Scientist: The target is a tetratricopeptide repeat protein from Halorhodospira sp. 9622.

Target sequence: ADRHPRSAKVAHALGSIAEKRERWPEAAEHLQQALDRGSSSAQVHTQLAQVQRRLENLEAVEQHLAQALAERGDFAPARILQARIRRDAGRVDEAVELLDGVIERDPENVSA

Starting nanobody, numbered sequentially: QVQLQESGGGLVQAGGSLRLSCAASGRISRIELMAWFRQTPGKEREFVAAIFGSDGSTLYADSVKGRLTISRGNAKNTVSLQMNVLKPDDTAVYYCAADIRVGRLWGFYWGQGTQVTVSS

Folding the sequences together gives this model.
Amino acid sequence: ADRHPRSAKVAHALGSIAEKRERWPEAAEHLQQALDRGSSSAQVHTQLAQVQRRLENLEAVEQHLAQALAERGDFAPARILQARIRRDAGRVDEAVELLDGVIERDPENVSA
Amino acid sequence: QVQLQESGGGLVQAGGSLRLSCAASGRISRIELMAWFRQTPGKEREFVAAIFGSDGSTLYADSVKGRLTISRGNAKNTVSLQMNVLKPDDTAVYYCAADIRVGRLWGFYWGQGTQVTVSS
Repeated sequence: ADRHPRSAKVAHALGSIAEKRERWPEAAEHLQQALDRGSSSAQVHTQLAQVQRRLENLEAVEQHLAQALAERGDFAPARILQARIRRDAGRVDEAVELLDGVIERDPENVSA
Repeated sequence: QVQLQESGGGLVQAGGSLRLSCAASGRISRIELMAWFRQTPGKEREFVAAIFGSDGSTLYADSVKGRLTISRGNAKNTVSLQMNVLKPDDTAVYYCAADIRVGRLWGFYWGQGTQVTVSS
């Protein structure tokens, strides 16, 4: 893969496969290549935020979440990750407020 | 409805400084963050900096660390972007953005943008 540059769509697919296999550094590299090649979306940014969270790169997590929400302000996966981060930091009231909006838009989202 | 209003843009020589401001108004229950993005013709909007409403912590894109500083303004729901040692590459339309709760629903809101032009 590294020797033959690929389209943004191929890079996204490779990043998603690496993410499913929990190969976090490889996933981050491929997902970043997808962004660099023009596949900027709320989904790709949220995937990178989750991968960077596994790599404990907390500043990168917040940057990607901000960009995911800039692309799509009602993107539930990004909101759920925001809430999880706030809860893990002990900010339970903030986490509840973030999830409130997710439940309002999709009342059957039980993971919220 | 929520409105974001930028101010402070303009023309400045390379090496100079500029201070942008943004104020959010309207029905606001809570602001998760306020941020600056920028866009040059032919490119997608680029994240610049953000400040979180809860604890005032800040984030910066690598390209602007050390030169640009985001801070809370004096008035409620305002932020500033202090831009130092400006380079021609900093020329862009700068957009204020904010992640805001209105009632129980979250939304991401944008200002109209303010032009910053750095001449050589």

Colleague: All structures and binding outcomes here are computed predictions, not experimental measurements.

Scientist: What happens in the first trial, E32Y/L105Q?

Colleague: It is predicted to bind much more tightly and becomes the current lead. In CDR1, E32 forms a salt bridge with target R86 but sits near the like-charged target E94. Tyrosine hydrogen-bonds to target E62 and R86 and rests against Q82, R86 and L98. In CDR3, glutamine trades leucine's contact with target E104 and R105 for a hydrogen bond to E104. Broader contact and less repulsion at 32 may explain the gain, though either swap could contribute.

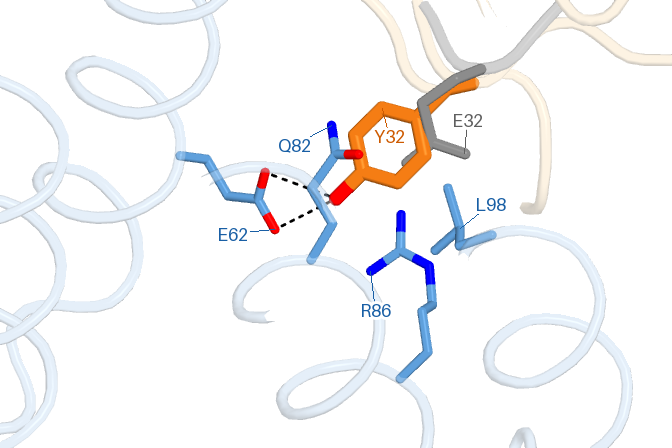
E32Y with target E62, Q82, R86 and L98, showing the old side chain in gray, the new one in orange and target residues in blue. Each close-up shows one of several predicted models, with close polar atoms joined by dashes; some don't hold up in repeat predictions, and the text doesn't count them.

Scientist: What about L59Y/W106D?

Colleague: It ranks far worse, with no reliable binding pose. In the current lead, CDR2's L59 lies against target E59, E62 and Q63. CDR3's W106 covers target R79, E97 and L98 and hydrogen-bonds to E97's backbone. Aspartate would remove that broad surface and put negative charge near target E97.

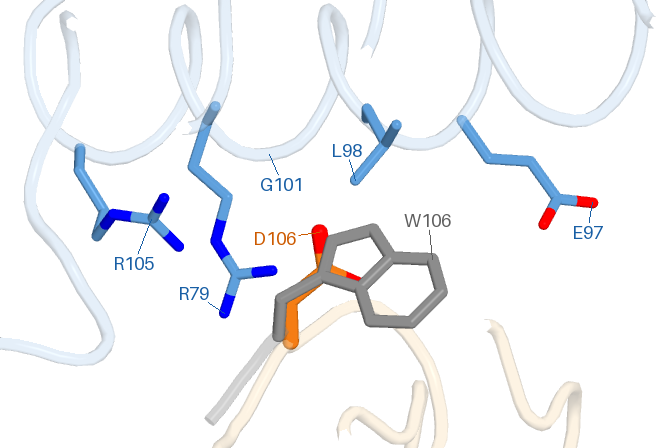
W106D with target R79, E97, L98, G101 and R105.

Scientist: And D55T/F108I?

Colleague: The predicted effect is strongly negative. Threonine gives up the CDR2 salt bridge between D55 and target R91. In CDR3, F108 spans target L69 and A70, whereas isoleucine reaches only L69. Either loss could matter.

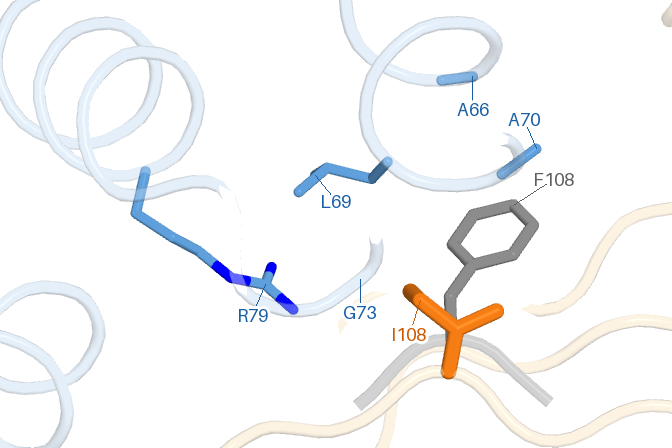
F108I with target A66, L69, A70, G73 and R79.

Scientist: How does L33A/M34D fare?

Colleague: It ranks better and becomes the current lead, on top of E32Y/L105Q. In CDR1, L33 only grazes target A66, and neither M34 nor the new residues make lasting target contact. Nearby, the nanobody's Y32 settles against target E62 and its framework F47 against A66, while its S54 exchanges a hydrogen bond to target R91 for packing. The benefit may be indirect, since the swapped residues' contacts don't explain it.

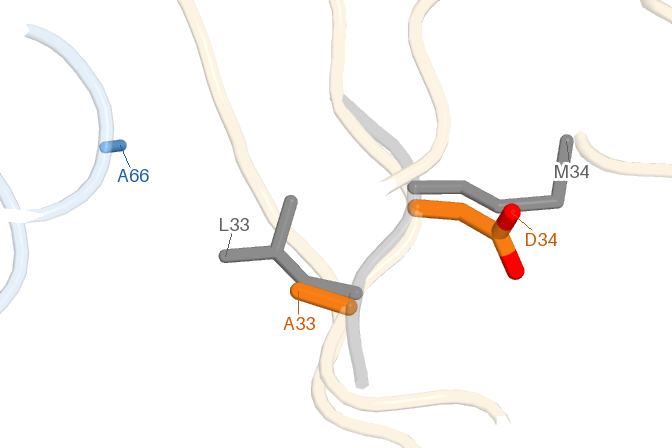
L33A/M34D with target A66.

Scientist: What does Y32M/F108L do?

Colleague: It is predicted to bind much more weakly. Methionine keeps only target L98 among tyrosine's partners, losing the hydrogen bonds to E62 and R86. Leucine at 108 still meets target L69 and A70, so the contacts point more toward position 32, without isolating it.

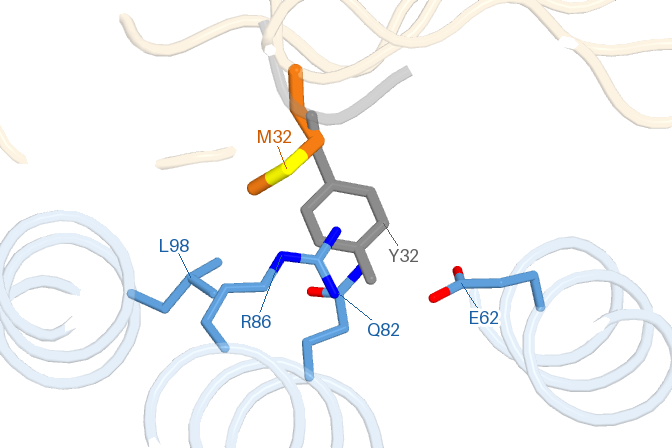
Y32M with target E62, Q82, R86 and L98.

Scientist: In CDR2, what about F52W/D55N?

Colleague: This ranks far worse, and no dependable complex emerges. In the current lead, F52 leans on target E62, and D55 now only brushes target R91. Tryptophan might be too bulky, or the lost charge might matter.

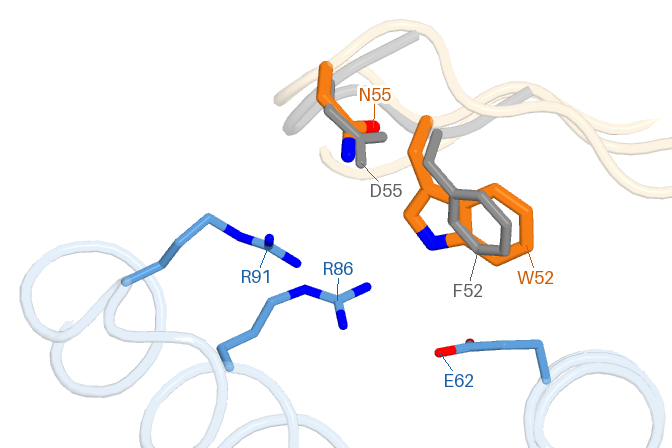
F52W/D55N with target E62, R86 and R91.

Scientist: And D55W/W106I?

Colleague: The pair is predicted to be strongly deleterious. Tryptophan at 55 makes fuller contact with target R91. Isoleucine at 106 keeps target R79 and L98 but loses E97, including the backbone hydrogen bond, which it has no side-chain donor to make. The nanobody's Y32 also slips from target E62 and Q82 toward E94.

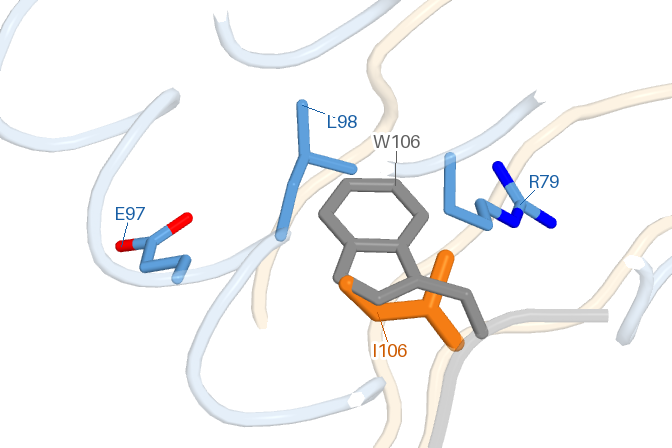
W106I with target R79, E97 and L98.

Scientist: What comes of G53A/R101L?

Colleague: It ranks far worse, with the nanobody's placement uncertain. CDR3's R101 forms salt bridges with target E97 and D100, which leucine cannot do. G53 has no lasting target contact, but alanine could restrict CDR2's backbone.

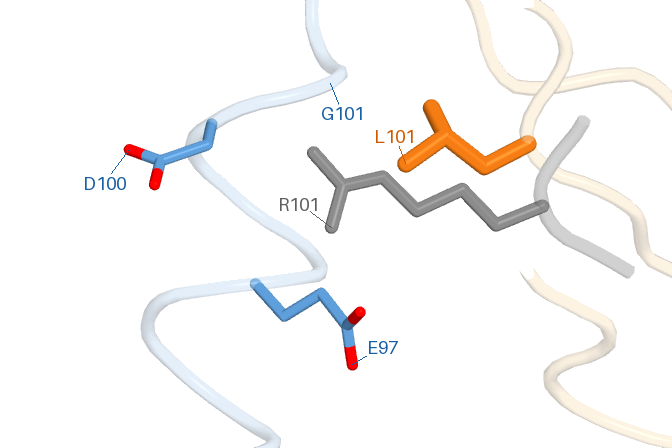
R101L with target E97, D100 and G101.

Scientist: How about R30Y/R104V?

Colleague: It is predicted to bind more weakly. CDR1's R30 loses its salt bridge to target E97, with tyrosine instead touching and hydrogen-bonding to target E94. CDR3's R104 loses its bridge to target D100, and valine scarcely reaches target G101. This acidic stretch seems to prefer positive partners.

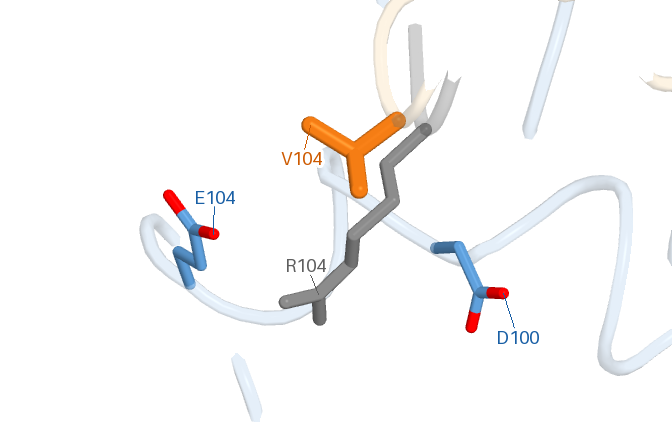
R104V with target D100 and E104.

Scientist: What is the outcome for F52R/W106M?

Colleague: The predicted effect is large and negative. Arginine turns F52's contact with target E62 into a salt bridge, but sits near the positive target R86 and R91. Methionine lies against target R79, L98 and G101, without tryptophan's bond to the E97 backbone. The nanobody's Y32 again leaves target E62 and Q82.

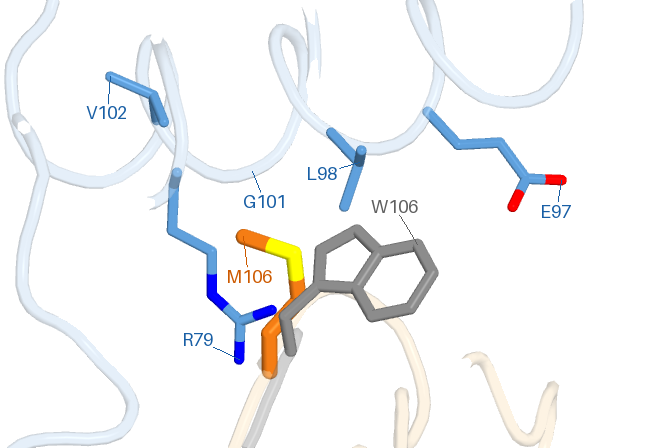
W106M with target R79, E97, L98, G101 and V102.

Scientist: And Y32N/S54E?

Colleague: It ranks far worse and yields no trustworthy pose. Asparagine is probably too short to span tyrosine's partners. CDR2's S54 nestles against target R86 and R91, so glutamate looks complementary in charge, but any benefit fails to rescue the pair.

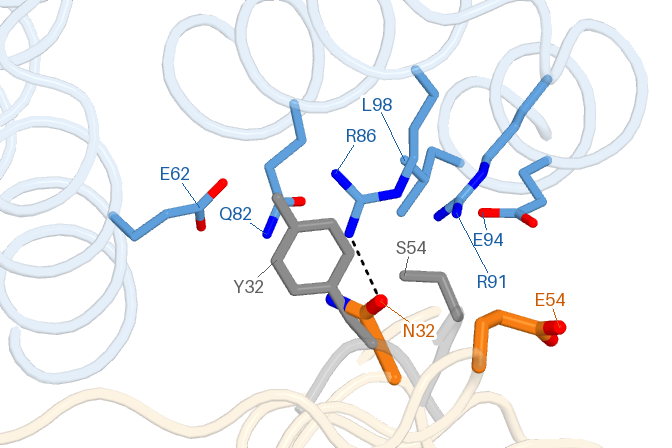
Y32N/S54E with target E62, Q82, R86, R91, E94 and L98.

Scientist: What about R30K/Y32G, both in CDR1?

Colleague: That is predicted to be highly deleterious, again without a settled pose. Lysine keeps the charge R30 offers target E97, while glycine removes the entire side chain at 32, making it the likelier cause.

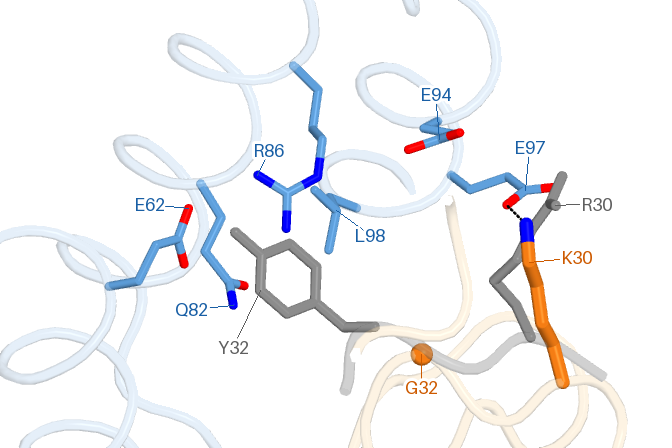
R30K/Y32G with target E62, Q82, R86, E94, E97 and L98.

Scientist: How does Y32F/F108L compare?

Colleague: It is predicted to bind far more weakly. Phenylalanine still rests against target Q82, R86 and L98 but, lacking the hydroxyl, cannot hydrogen-bond to E62 or R86. Leucine at 108 here retains only target A70, so both positions lose something.

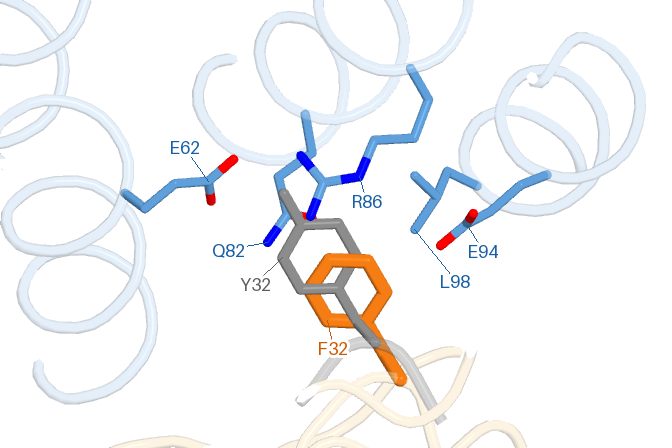
Y32F with target E62, Q82, R86, E94 and L98.

Scientist: And Y32F/L59K?

Colleague: This ranks far worse too. Phenylalanine loses the same hydrogen bonds, and lysine touches only target E62, giving up leucine's contact with target E59 and Q63. In both Y32F trials, the nanobody's D99 also loses its hydrogen bond to target Q82. The repetition suggests the hydroxyl matters, although Y32F never appears alone.

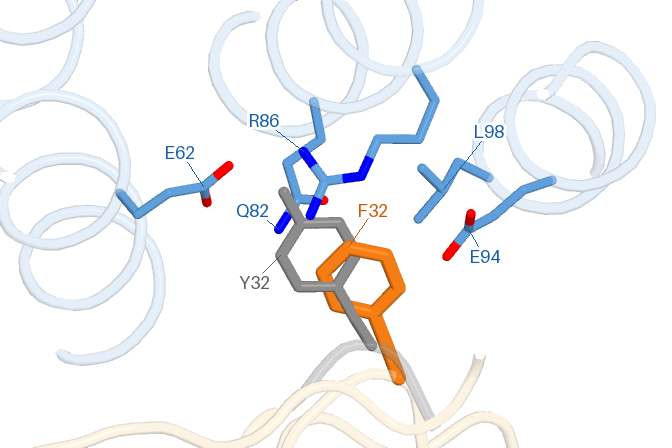
Y32F with target E62, Q82, R86, E94 and L98.

Scientist: In CDR3, what does W106F/F108D do?

Colleague: Its predicted effect is sharply negative, with no reliable docking. Phenylalanine lacks the ring NH that tryptophan can offer target E97's backbone. Aspartate would place a charge against the nonpolar target L69 and A70, probably at a cost in lost hydration.

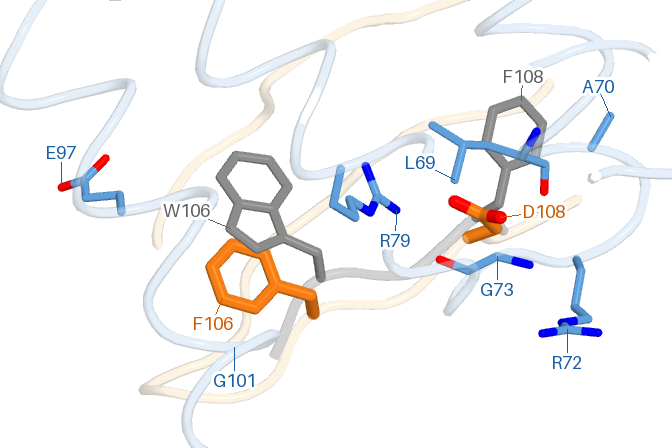
W106F/F108D laid onto the earlier design's pose, with target L69, A70, R72, G73, R79, E97 and G101.

Scientist: What about F52L/F108I?

Colleague: It ranks far worse. Leucine preserves the contact with target E62, but isoleucine again keeps target L69 and loses A70. The nanobody's Y32 shifts from target E62 and Q82 toward E94 and E97, so the rings may help hold the interface in register.

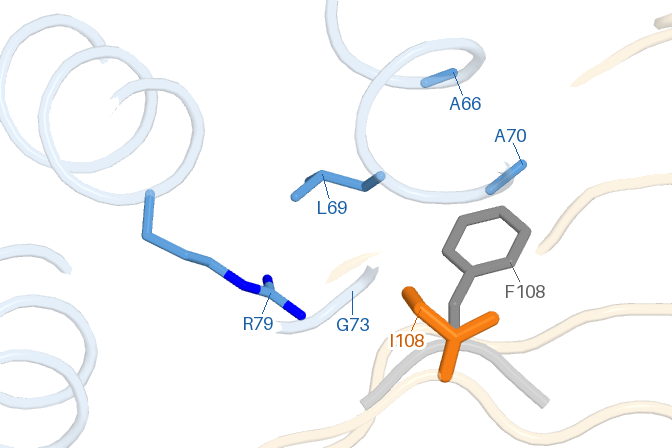
F108I with target A66, L69, A70, G73 and R79.

Scientist: And D55E/R101V?

Colleague: It is predicted to bind much more weakly. Glutamate, like aspartate, hardly meets target R91. Valine loses arginine's salt bridges to target E97 and D100, and the nanobody's W106 loses its bond to the E97 backbone. As with R101L, the missing positive charge is a plausible cause.

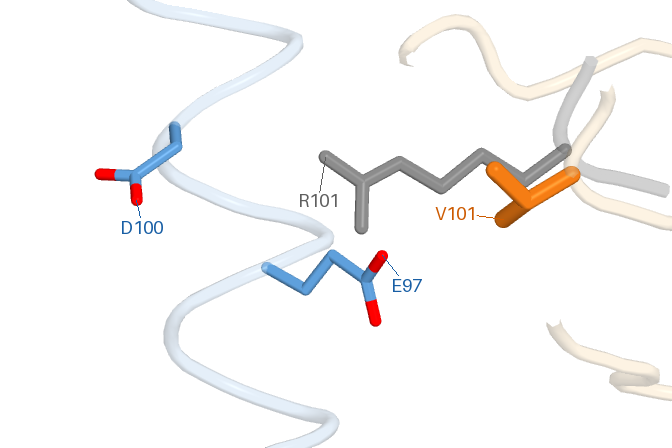
R101V with target E97 and D100.

Scientist: How does L59F/G107T fare?

Colleague: The pair is predicted to be strongly deleterious. Phenylalanine keeps target E59 and E62 but loses Q63. CDR3's G107 skims target G73 and R79, and threonine skims only R79. These modest changes don't readily explain so large a drop, though threonine might distort the loop between W106 and F108.

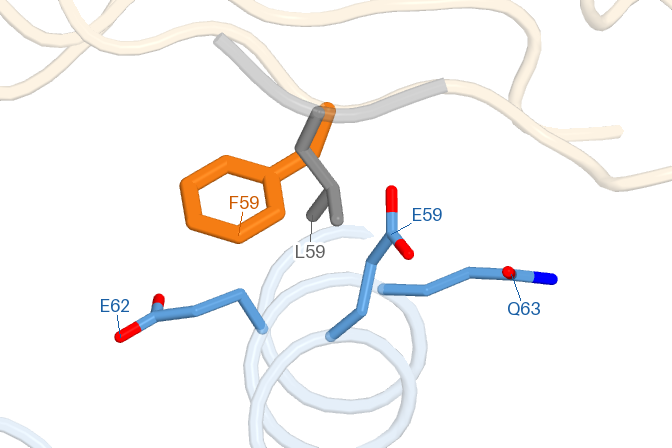
L59F with target E59, E62 and Q63.

Scientist: Which design is best overall?

Colleague: The one carrying E32Y/L33A/M34D/L105Q. It ranks far better than the start, and its interface is predicted with confidence.

Final sequence: QVQLQESGGGLVQAGGSLRLSCAASGRISRIYADAWFRQTPGKEREFVAAIFGSDGSTLYADSVKGRLTISRGNAKNTVSLQMNVLKPDDTAVYYCAADIRVGRQWGFYWGQGTQVTVSS

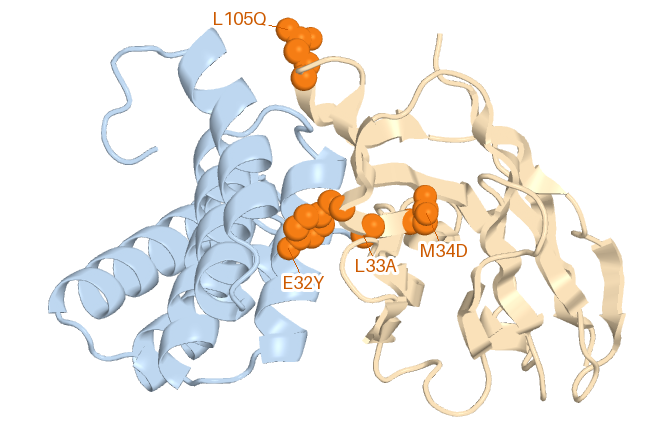
The final complex, with the target in pale blue, the nanobody in pale orange and side chains that differ from the start as orange spheres.

Scientist: What does this target want from a binder?

Colleague: Every swap comes paired, so individual roles remain inferences. The predictions favor large aromatics that also hydrogen-bond: tyrosine at 32 for target E62, Q82, R86 and L98, and tryptophan at 106 for target R79, E97 and L98.

They favor nonpolar cover along the target helix from E59 to A70, supplied by the nanobody's F52, L59 and F108 and its framework F37, F47 and W110. They also favor matched charges: arginines at 30, 101 and 104 facing target E97 and D100, D99 facing target R79, and K65 facing target E59. Alanine at 33 with aspartate at 34 seems to help indirectly.

What they argue against is shrinking the aromatics, dropping the hydrogen-bonding groups at 32 and 106, or neutralizing those arginines. Acidic residues at 106 or 108, positive charge at 52 and replacements for glycines 53 and 107 also appear only in designs that rank far worse.